Mutating a nanobody against a probable Fe(2+)-trafficking protein

The surface this nanobody covers on its target, a probable Fe(2+)-trafficking protein from Gammaproteobacteria, has two main parts. One is a proline-rich loop that carries acidic side chains, and the other is a helical face that mixes hydrophobic and polar residues. All structures and binding outcomes described here are computed, not measured.

Target sequence: MSRTVFCRKYQRELEGLDEPPIPGALGTEIFDNVSKQAWLEWQAHQTLIINERHLSLIDPEARKFLREQMENFFSNQEIEQAEGYVPPEETPDEPPDEGSS

Starting nanobody: EVQLVESGGGLVQPGGSLTLSCAASGFPASLYTNAWYRQAPGKKRELVAGIDVLLGTEYMDSVKGRFTISRDNAKNSVYLQMNSLRAEDTAVYYCATKLPVRRGGEYEEKKLWGQGTLVTVSS

The predicted pose of the binder on its target:
Amino acid sequence: MSRTVFCRKYQRELEGLDEPPIPGALGTEIFDNVSKQAWLEWQAHQTLIINERHLSLIDPEARKFLREQMENFFSNQEIEQAEGYVPPEETPDEPPDEGSS
Amino acid sequence: EVQLVESGGGLVQPGGSLTLSCAASGFPASLYTNAWYRQAPGKKRELVAGIDVLLGTEYMDSVKGRFTISRDNAKNSVYLQMNSLRAEDTAVYYCATKLPVRRGGEYEEKKLWGQGTLVTVSS
């Protein structure tokens, strides 16, 4: 049973995450205000940024930059463009969908 | 194929220490939030510790100051250092990661679990 949130990125009620996606107050804010799709899209964009910029996550400036990019993404502001990367595809567990007979 | 494999569990005396390891394969663990959970017999699985991409961490109250989560990107592994162990820490410990995957044009969430490693704290 999924919950819904009013997604700040898409400005409508959408399926929310089942639990906070990261530790701390930022995780709670995302849990309450960001849809599952918006969060997962951010994760894909984050991966592209890290790879294209060769960011080192032990570098505090890289982490600060990523935090700023995350906020811009959820606020629909200018973000680092990321092309070509897609999260790993996974074959669905042949679940009966609502349209199956 | 993505996989998490825990190791390092065993029998240890109260007050002892143990390091759990979680080897990730098929994906870079550093790009996602990684967590350790535990489940004692007859109890629900509970979050023990987590670490995110930005190195934020969290711990359940009863383990703060005794357990430390960490990640080694070169080995693609997540660790849980457990010190000052108590009988109440006896449980099967699980490594977990939530991964985005695509199904058609939409993202879905896959929660990946390891098989678990048993920690027994007993004299």
């Amino acid at each position: 049973m999924s919950r819904t949130v009013f997604c700040r990125k898409y400005q409508r009620e959408l399926e929310g995450l089942d639990e906070p996606p990261i530790p701390g107050a930022l995780g709670t804010e995302i849990f309450d205000n960001v849809s599952k799709q918006a969060w997962l899209e951010w994760q894909a964009h984050q991966t592209l940024i890290i790879n294209e910029r060769h960011l080192s996550l032990i570098d505090p400036e890289a982490r600060k930059f990523l935090r700023e990019q995350m906020e811009n993404f959820f606020s629909n502001q200018e973000i680092e463009q990321a092309e070509g990367y897609v999260p790993p595809e996974e074959t669905p567990d042949e679940p009966p969908d609502e349209g199956s007979s | 194929e993505v996989q998490l494999v825990e190791s390092g569990g065993g029998l240890v005396q109260p007050g002892g220490s143990l390091t759990l390891s979680c080897a990730a394969s098929g994906f870079p663990a550093s790009l996602y939030t990684n967590a350790w959970y535990r489940q004692a017999p007859g109890k629900k699985r509970e979050l023990v510790a987590g670490i995110d991409v930005l190195l934020g961490t969290e711990y359940m109250d009863s383990v703060k100051g005794r357990f430390t989560i960490s990640r080694d990107n070169a080995k693609n592994s997540v660790y849980l250092q457990m010190n000052s162990l108590r009988a109440e820490d006896t449980a099967v410990y699980y490594c977990a990661t939530k991964l985005p995957v695509r199904r058609g044009g939409e993202y879905e969430e896959k929660k990946l679990w390891g098989q678990g490693t048993l920690v027994t704290v007993s004299s």

Numbering runs sequentially along each chain and follows no antibody scheme. At the start, the binder's CDR1 and CDR2 loops lie against target P21 to P23 and the region from Q46 to R67. CDR3 reaches target E19, the helix around L40 and the C-terminal tail. Every mutation is in the binder, and each variant is made from and compared with the baseline, the best design so far.

1. With V53→Y and E58→V, the complex is predicted to hold together far less tightly than the baseline does. In CDR2, V53 rests against target Q46 and L57, and E58 against target P23. The variant has no reliably modelled placement. Tyrosine may be too large for the valine's space, but the effects of the two mutations cannot be separated.

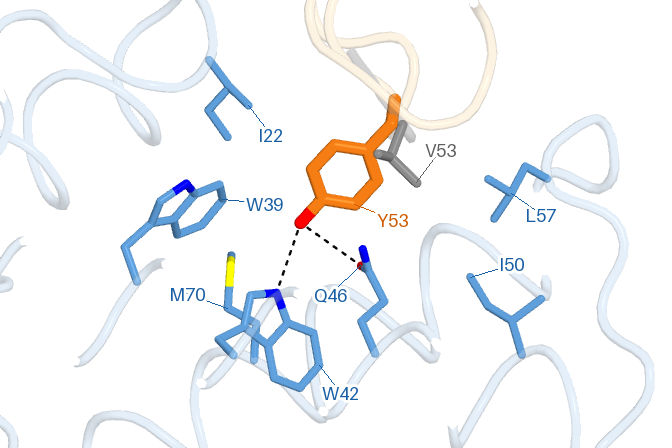
V53→Y, with the old side chain in gray, the new one in orange and target residues, including Q46, I50 and L57, in blue. Dashes in these pictures mark polar contacts in a single prediction; a bond that most other predictions lack is treated as absent in the text.

2. Taken alone, S30→G is expected to bind about as tightly as the baseline. This CDR1 position only grazes target L57 as either serine or glycine, so the hydroxyl probably contributes little. Binder P100 loses its contact with target P87 at no evident cost, and the baseline stays.

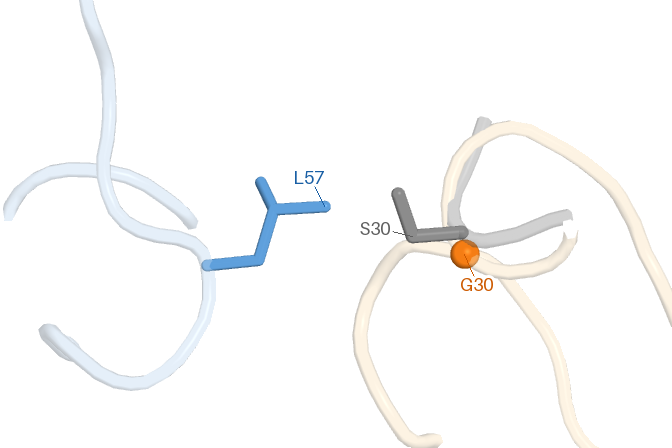
S30→G beside target L57.

3. Under E58→Y, predicted affinity goes down. Tyrosine lies against target P23, as glutamate does, but binder L31 loses target T47, and binder P100 and Y107 both lose target P87. Aromatic rings often pair well with proline, yet here the added bulk may disturb the wider fit.

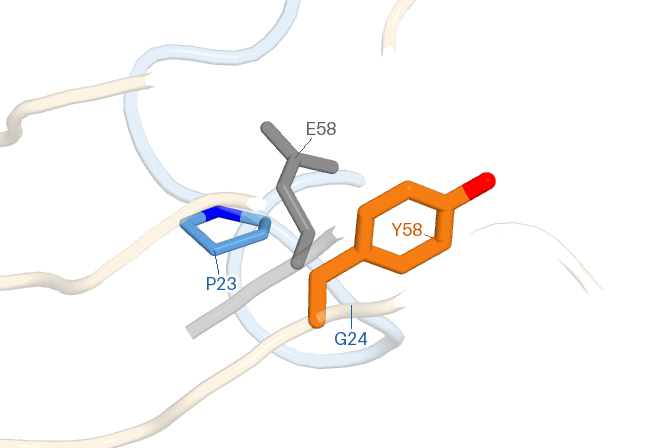
E58→Y with target P23 and G24.

4. The computed outcome of T57→Y with R102→W is essentially no change in binding. Position 57 in CDR2 only brushes target P23 in either form. In CDR3, R102 lies on target V86 and P87, whereas tryptophan lies along target P92 to P95 and hydrogen-bonds to the D93 backbone. This tail is probably flexible, which could explain why new contacts there bring no net gain. Neither mutation is kept.

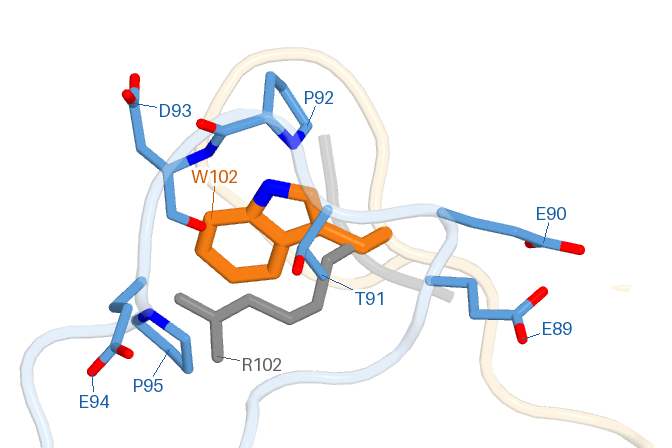
R102→W with target residues E89 through P95.

5. As far as predicted binding goes, D52→P with L55→I is highly detrimental. Within CDR2, D52 sits against target I22 and P23, and L55 against target R63. No dependable pose emerges for the variant. Proline restricts the backbone and isoleucine branches close to it, so either could distort the loop.

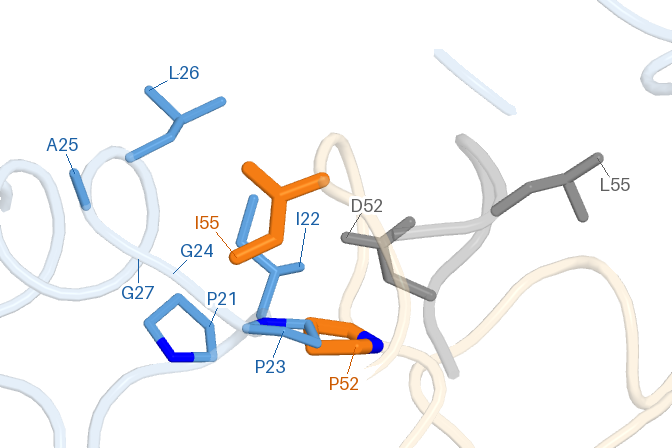
D52→P and L55→I laid onto the baseline pose, with target P21 through G27.

6. The variant carrying K98→R and E109→M is modelled to bind far less tightly than the baseline. In CDR3, K98 forms a salt bridge with target E19, while E109 sits near the like charge of target D18. The variant's position is too uncertain to assign contacts. Arginine keeps the positive charge but may not fit where lysine does, though methionine could also be responsible.

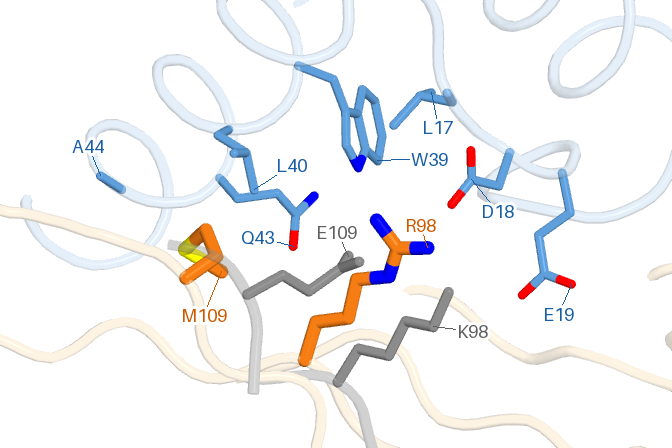
K98→R and E109→M with target residues including D18, E19 and L40.

7. On its own, E109→Q is expected to bind the target more tightly than the baseline. Glutamine has nearly the shape of glutamate without its charge. The unfavorable pairing with target D18 disappears, and Q109 settles against target L40. Relief of repulsion is the likely benefit, and it comes despite binder P100 drawing back from target Q43 and P87. This variant becomes the baseline.

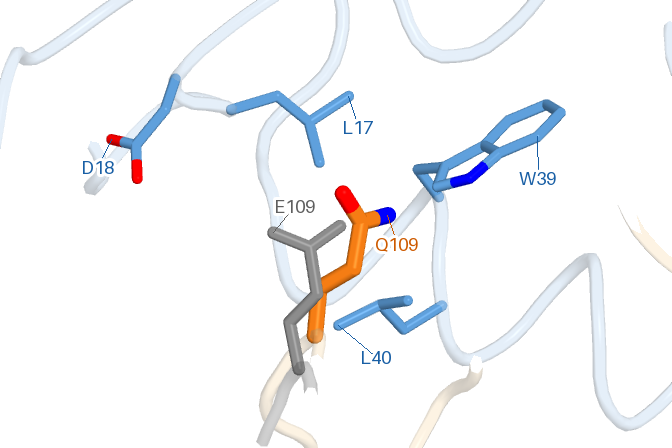
E109→Q among target L17, D18, W39 and L40.

8. Under E108→L and K111→R, computed affinity falls sharply. Of these CDR3 residues, E108 only skims target L40, while K111 makes a second salt bridge to target E19. The variant cannot be placed with confidence. The bridge may depend on lysine's geometry, or leucine may suit position 108 poorly.

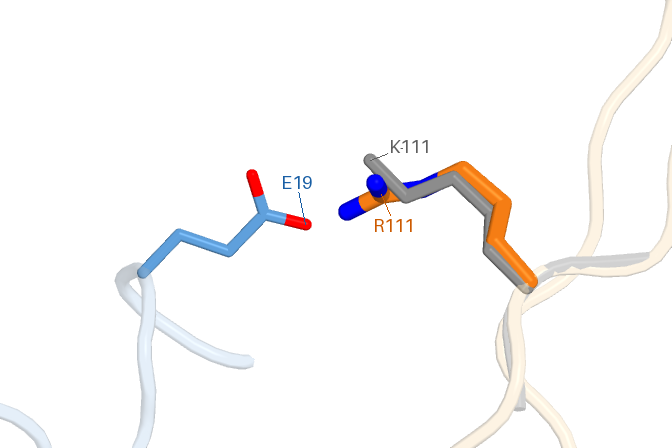
K111→R laid onto the baseline pose, beside target E19.

9. The predicted outcome of P100→S with Y107→H is a large loss of binding. P100 makes only glancing contact with target L40 and Q43, but Y107 covers target L40, E41 and A44 and makes a backbone hydrogen bond to Q37. The variant lacks a trustworthy pose. A smaller ring may cover the helix less well, and removing proline may loosen CDR3.

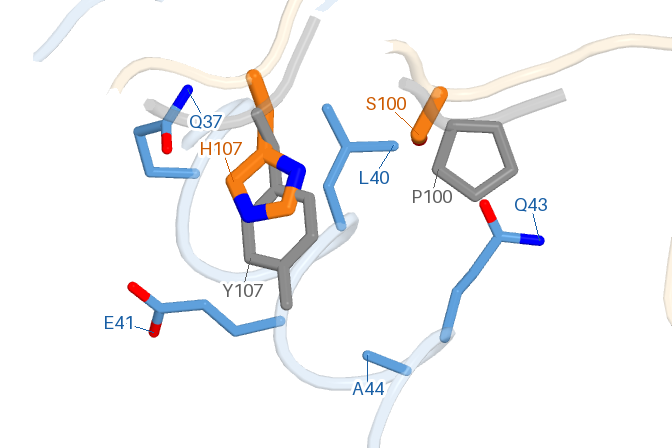
P100→S and Y107→H laid onto the baseline pose, with target Q37, L40, E41, Q43 and A44.

10. For modelled binding, P100→Q is neutral. Where proline hardly reaches the helix, glutamine presses against target L40 and Q43 and hydrogen-bonds to the backbone of L40 and A44. However, binder Y107 loses its bond to target Q37, and binder Q109 leaves target L40. The gains and losses appear to cancel, and proline stays.

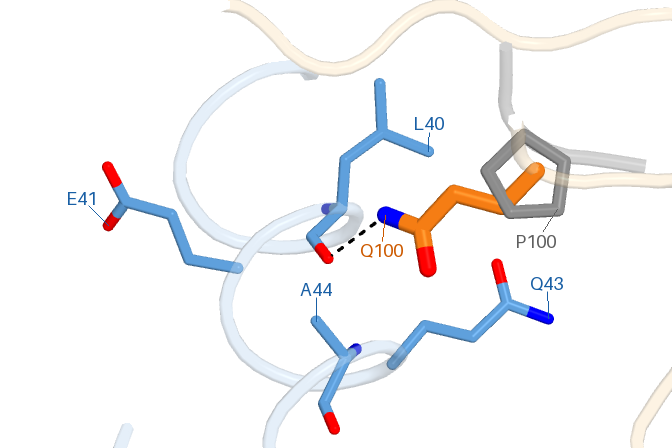
P100→Q with target L40, E41, Q43 and A44, the old binder laid onto the new pose.

11. With S30→W, the complex is predicted to be less tight than the baseline. Serine scarcely meets target L57, whereas tryptophan lies against both I50 and L57. That looks like a good hydrophobic match, but binder Y107 loses its hydrogen bond to target Q37. Accommodating the large ring may compromise the fit elsewhere.

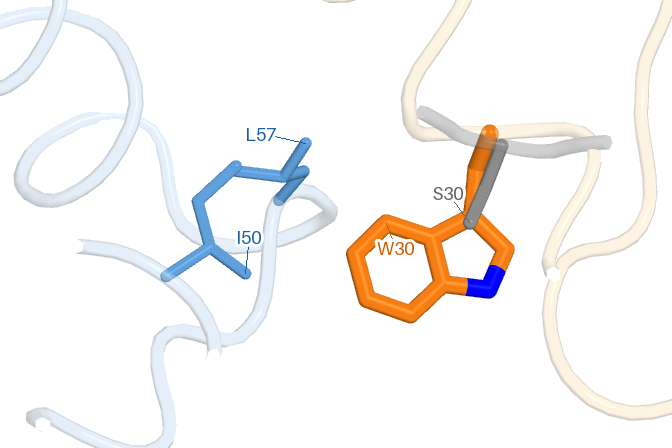
S30→W beside target I50 and L57.

12. Taken together, E58→W and K98→Y are expected to weaken binding greatly. Tryptophan adds target G24 to the existing P23 contact. Tyrosine touches target P21 but gives up lysine's salt bridge to E19 and its hydrogen bond to the P20 backbone. Binder V53 also loses target L57. The missing charge pair is a plausible cause, although variant 3 suggests that a ring at position 58 carries its own cost.

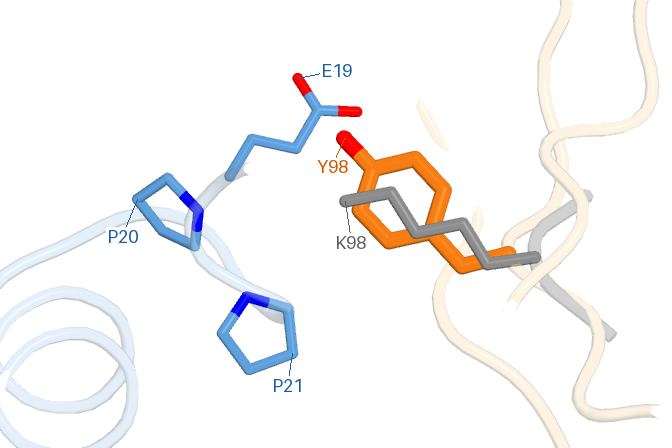
K98→Y with target E19, P20 and P21.

13. Under L55→E, predicted affinity drops steeply. Leucine rests on target R63, so a glutamate might seem to offer a salt bridge, yet the variant has no reliable pose. Arginine also has a nonpolar stem, and the leucine probably supplies hydrophobic packing that a carboxylate cannot replace.

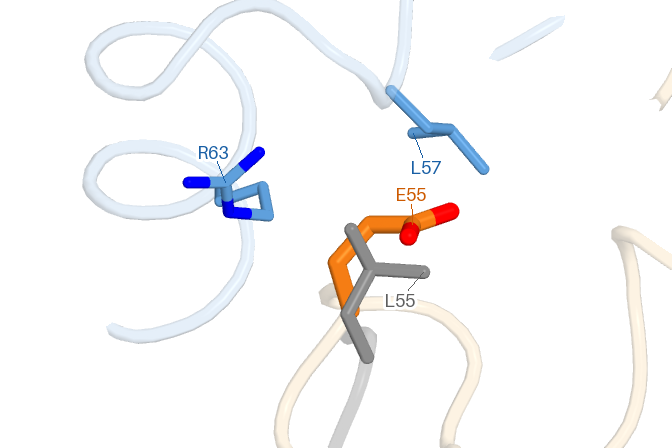
L55→E near target L57 and R63.

14. The computed outcome of E58→D with K110→V is an improvement in binding. The shorter aspartate touches target G24 as well as P23, and the nanobody shifts on the target. Position 110 in CDR3 has no consistent target contact in the baseline or the variant. Aspartate may allow a closer fit, and valine may alter the shape of CDR3, but neither can be credited alone. Both enter the baseline.

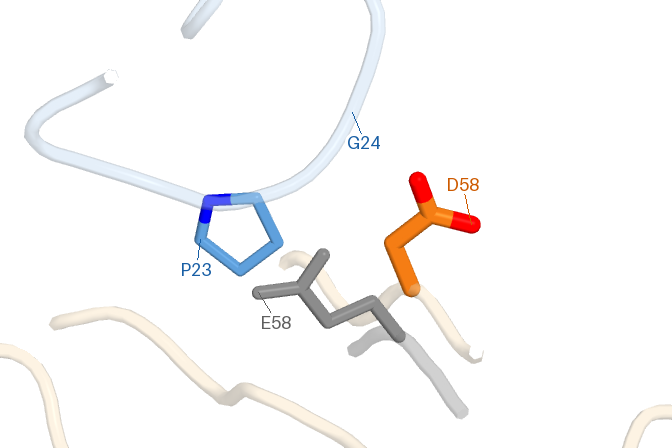
E58→D with target P23 and G24.

15. As far as predicted binding goes, E106→D is neutral. In CDR3, glutamate only brushes target Q37, while aspartate sits more firmly against it. The charge is unchanged and the added contact seems to be worth little, so the baseline keeps E106.

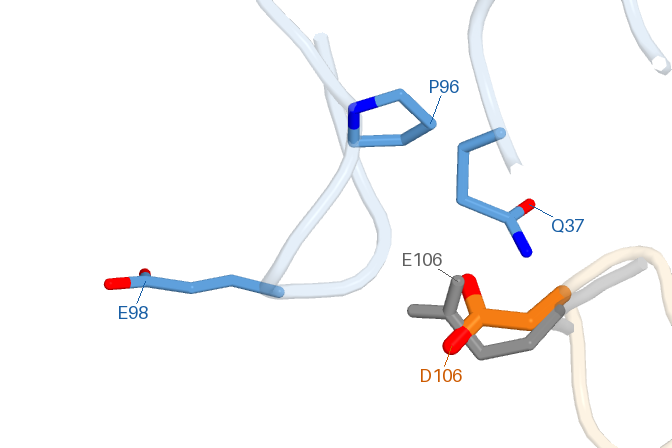
E106→D with target Q37, P96 and E98.

16. The variant with D58→E and Q109→E, which restores two starting residues, is modelled to bind far less tightly than the baseline. Position 58 keeps target P23 but loses G24, and E109 again puts a negative charge near target D18. E109 still touches target L40, and binder P100 gains contact there too. The loss therefore points to repulsion, a poorer fit at position 58, or both. It also suggests that K110→V is not enough by itself.

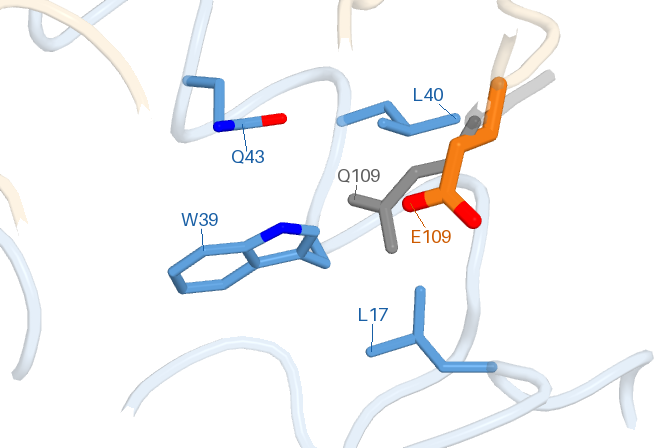
Q109→E among target L17, W39, L40 and Q43.

17. In combination, Y32→D and P100→L are expected to give much weaker binding than the baseline. Leucine builds proline's slight contact into packing against target L40, Q43 and A44, while aspartate in CDR1 loses tyrosine's light touch on target Q43. The nanobody shifts, binder L54 loses its packing and backbone hydrogen bond with target R63, and binder Y107 loses its bond to target Q37. These losses probably outweigh the local gain, and either mutation could cause them.

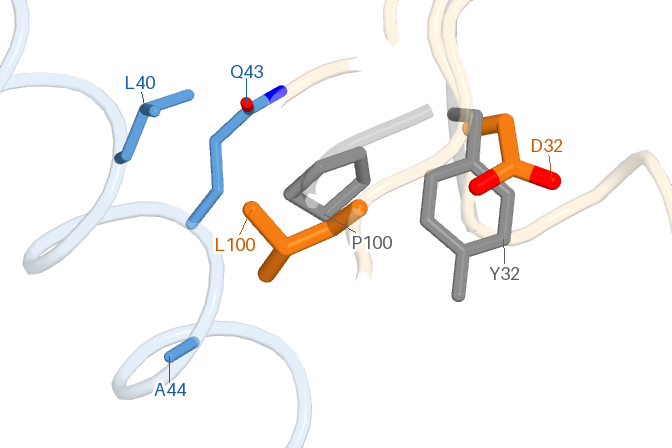
Y32→D and P100→L with target L40, Q43 and A44.

The best design overall is variant 14, which carries E58→D, E109→Q and K110→V. It is predicted to bind far better than the starting nanobody, and its interface is modelled with confidence.

Final nanobody: EVQLVESGGGLVQPGGSLTLSCAASGFPASLYTNAWYRQAPGKKRELVAGIDVLLGTDYMDSVKGRFTISRDNAKNSVYLQMNSLRAEDTAVYYCATKLPVRRGGEYEQVKLWGQGTLVTVSS

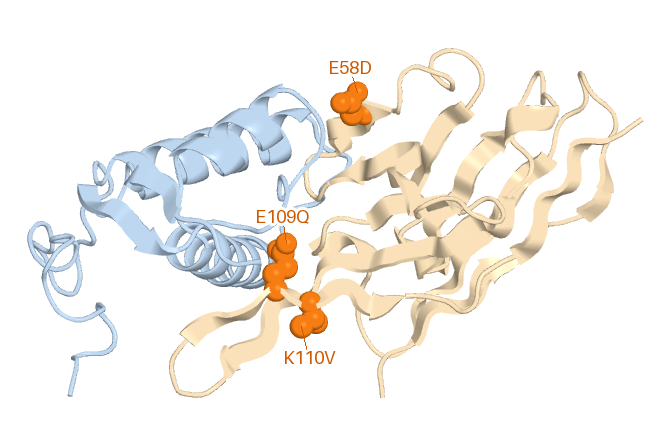
The final complex, with the target in pale blue, the binder in pale orange and the side chains changed by E58→D, E109→Q and K110→V as orange spheres.

At the target's acidic loop, the predictions favor lysines at binder positions 98 and 111, both paired with target E19, and an uncharged glutamine at 109, which avoids repelling target D18. Along the neighboring prolines, binder T33 bonds to the backbone of target P21, and binder D52 lies on target I22 and P23. A short aspartate at binder position 58 is favored, at least alongside V110.

On the helical face, the favored design keeps aliphatic side chains: binder L31 on target I50, V53 on target Q46 and L57, and L54 and L55 around target R63. Binder Y107 lays an aromatic ring on target L40 and E41, and binder E108 pairs with target K36. Several of these positions are changed only in pairs or not at all, so their preferences remain inferences.

The predictions argue against negative charge at binder positions 55 and 109 and against large rings at 30 and 58. Extra contact with the target's tail brings no computed benefit, and neither does new packing that costs the backbone hydrogen bonds to target Q37 or R63.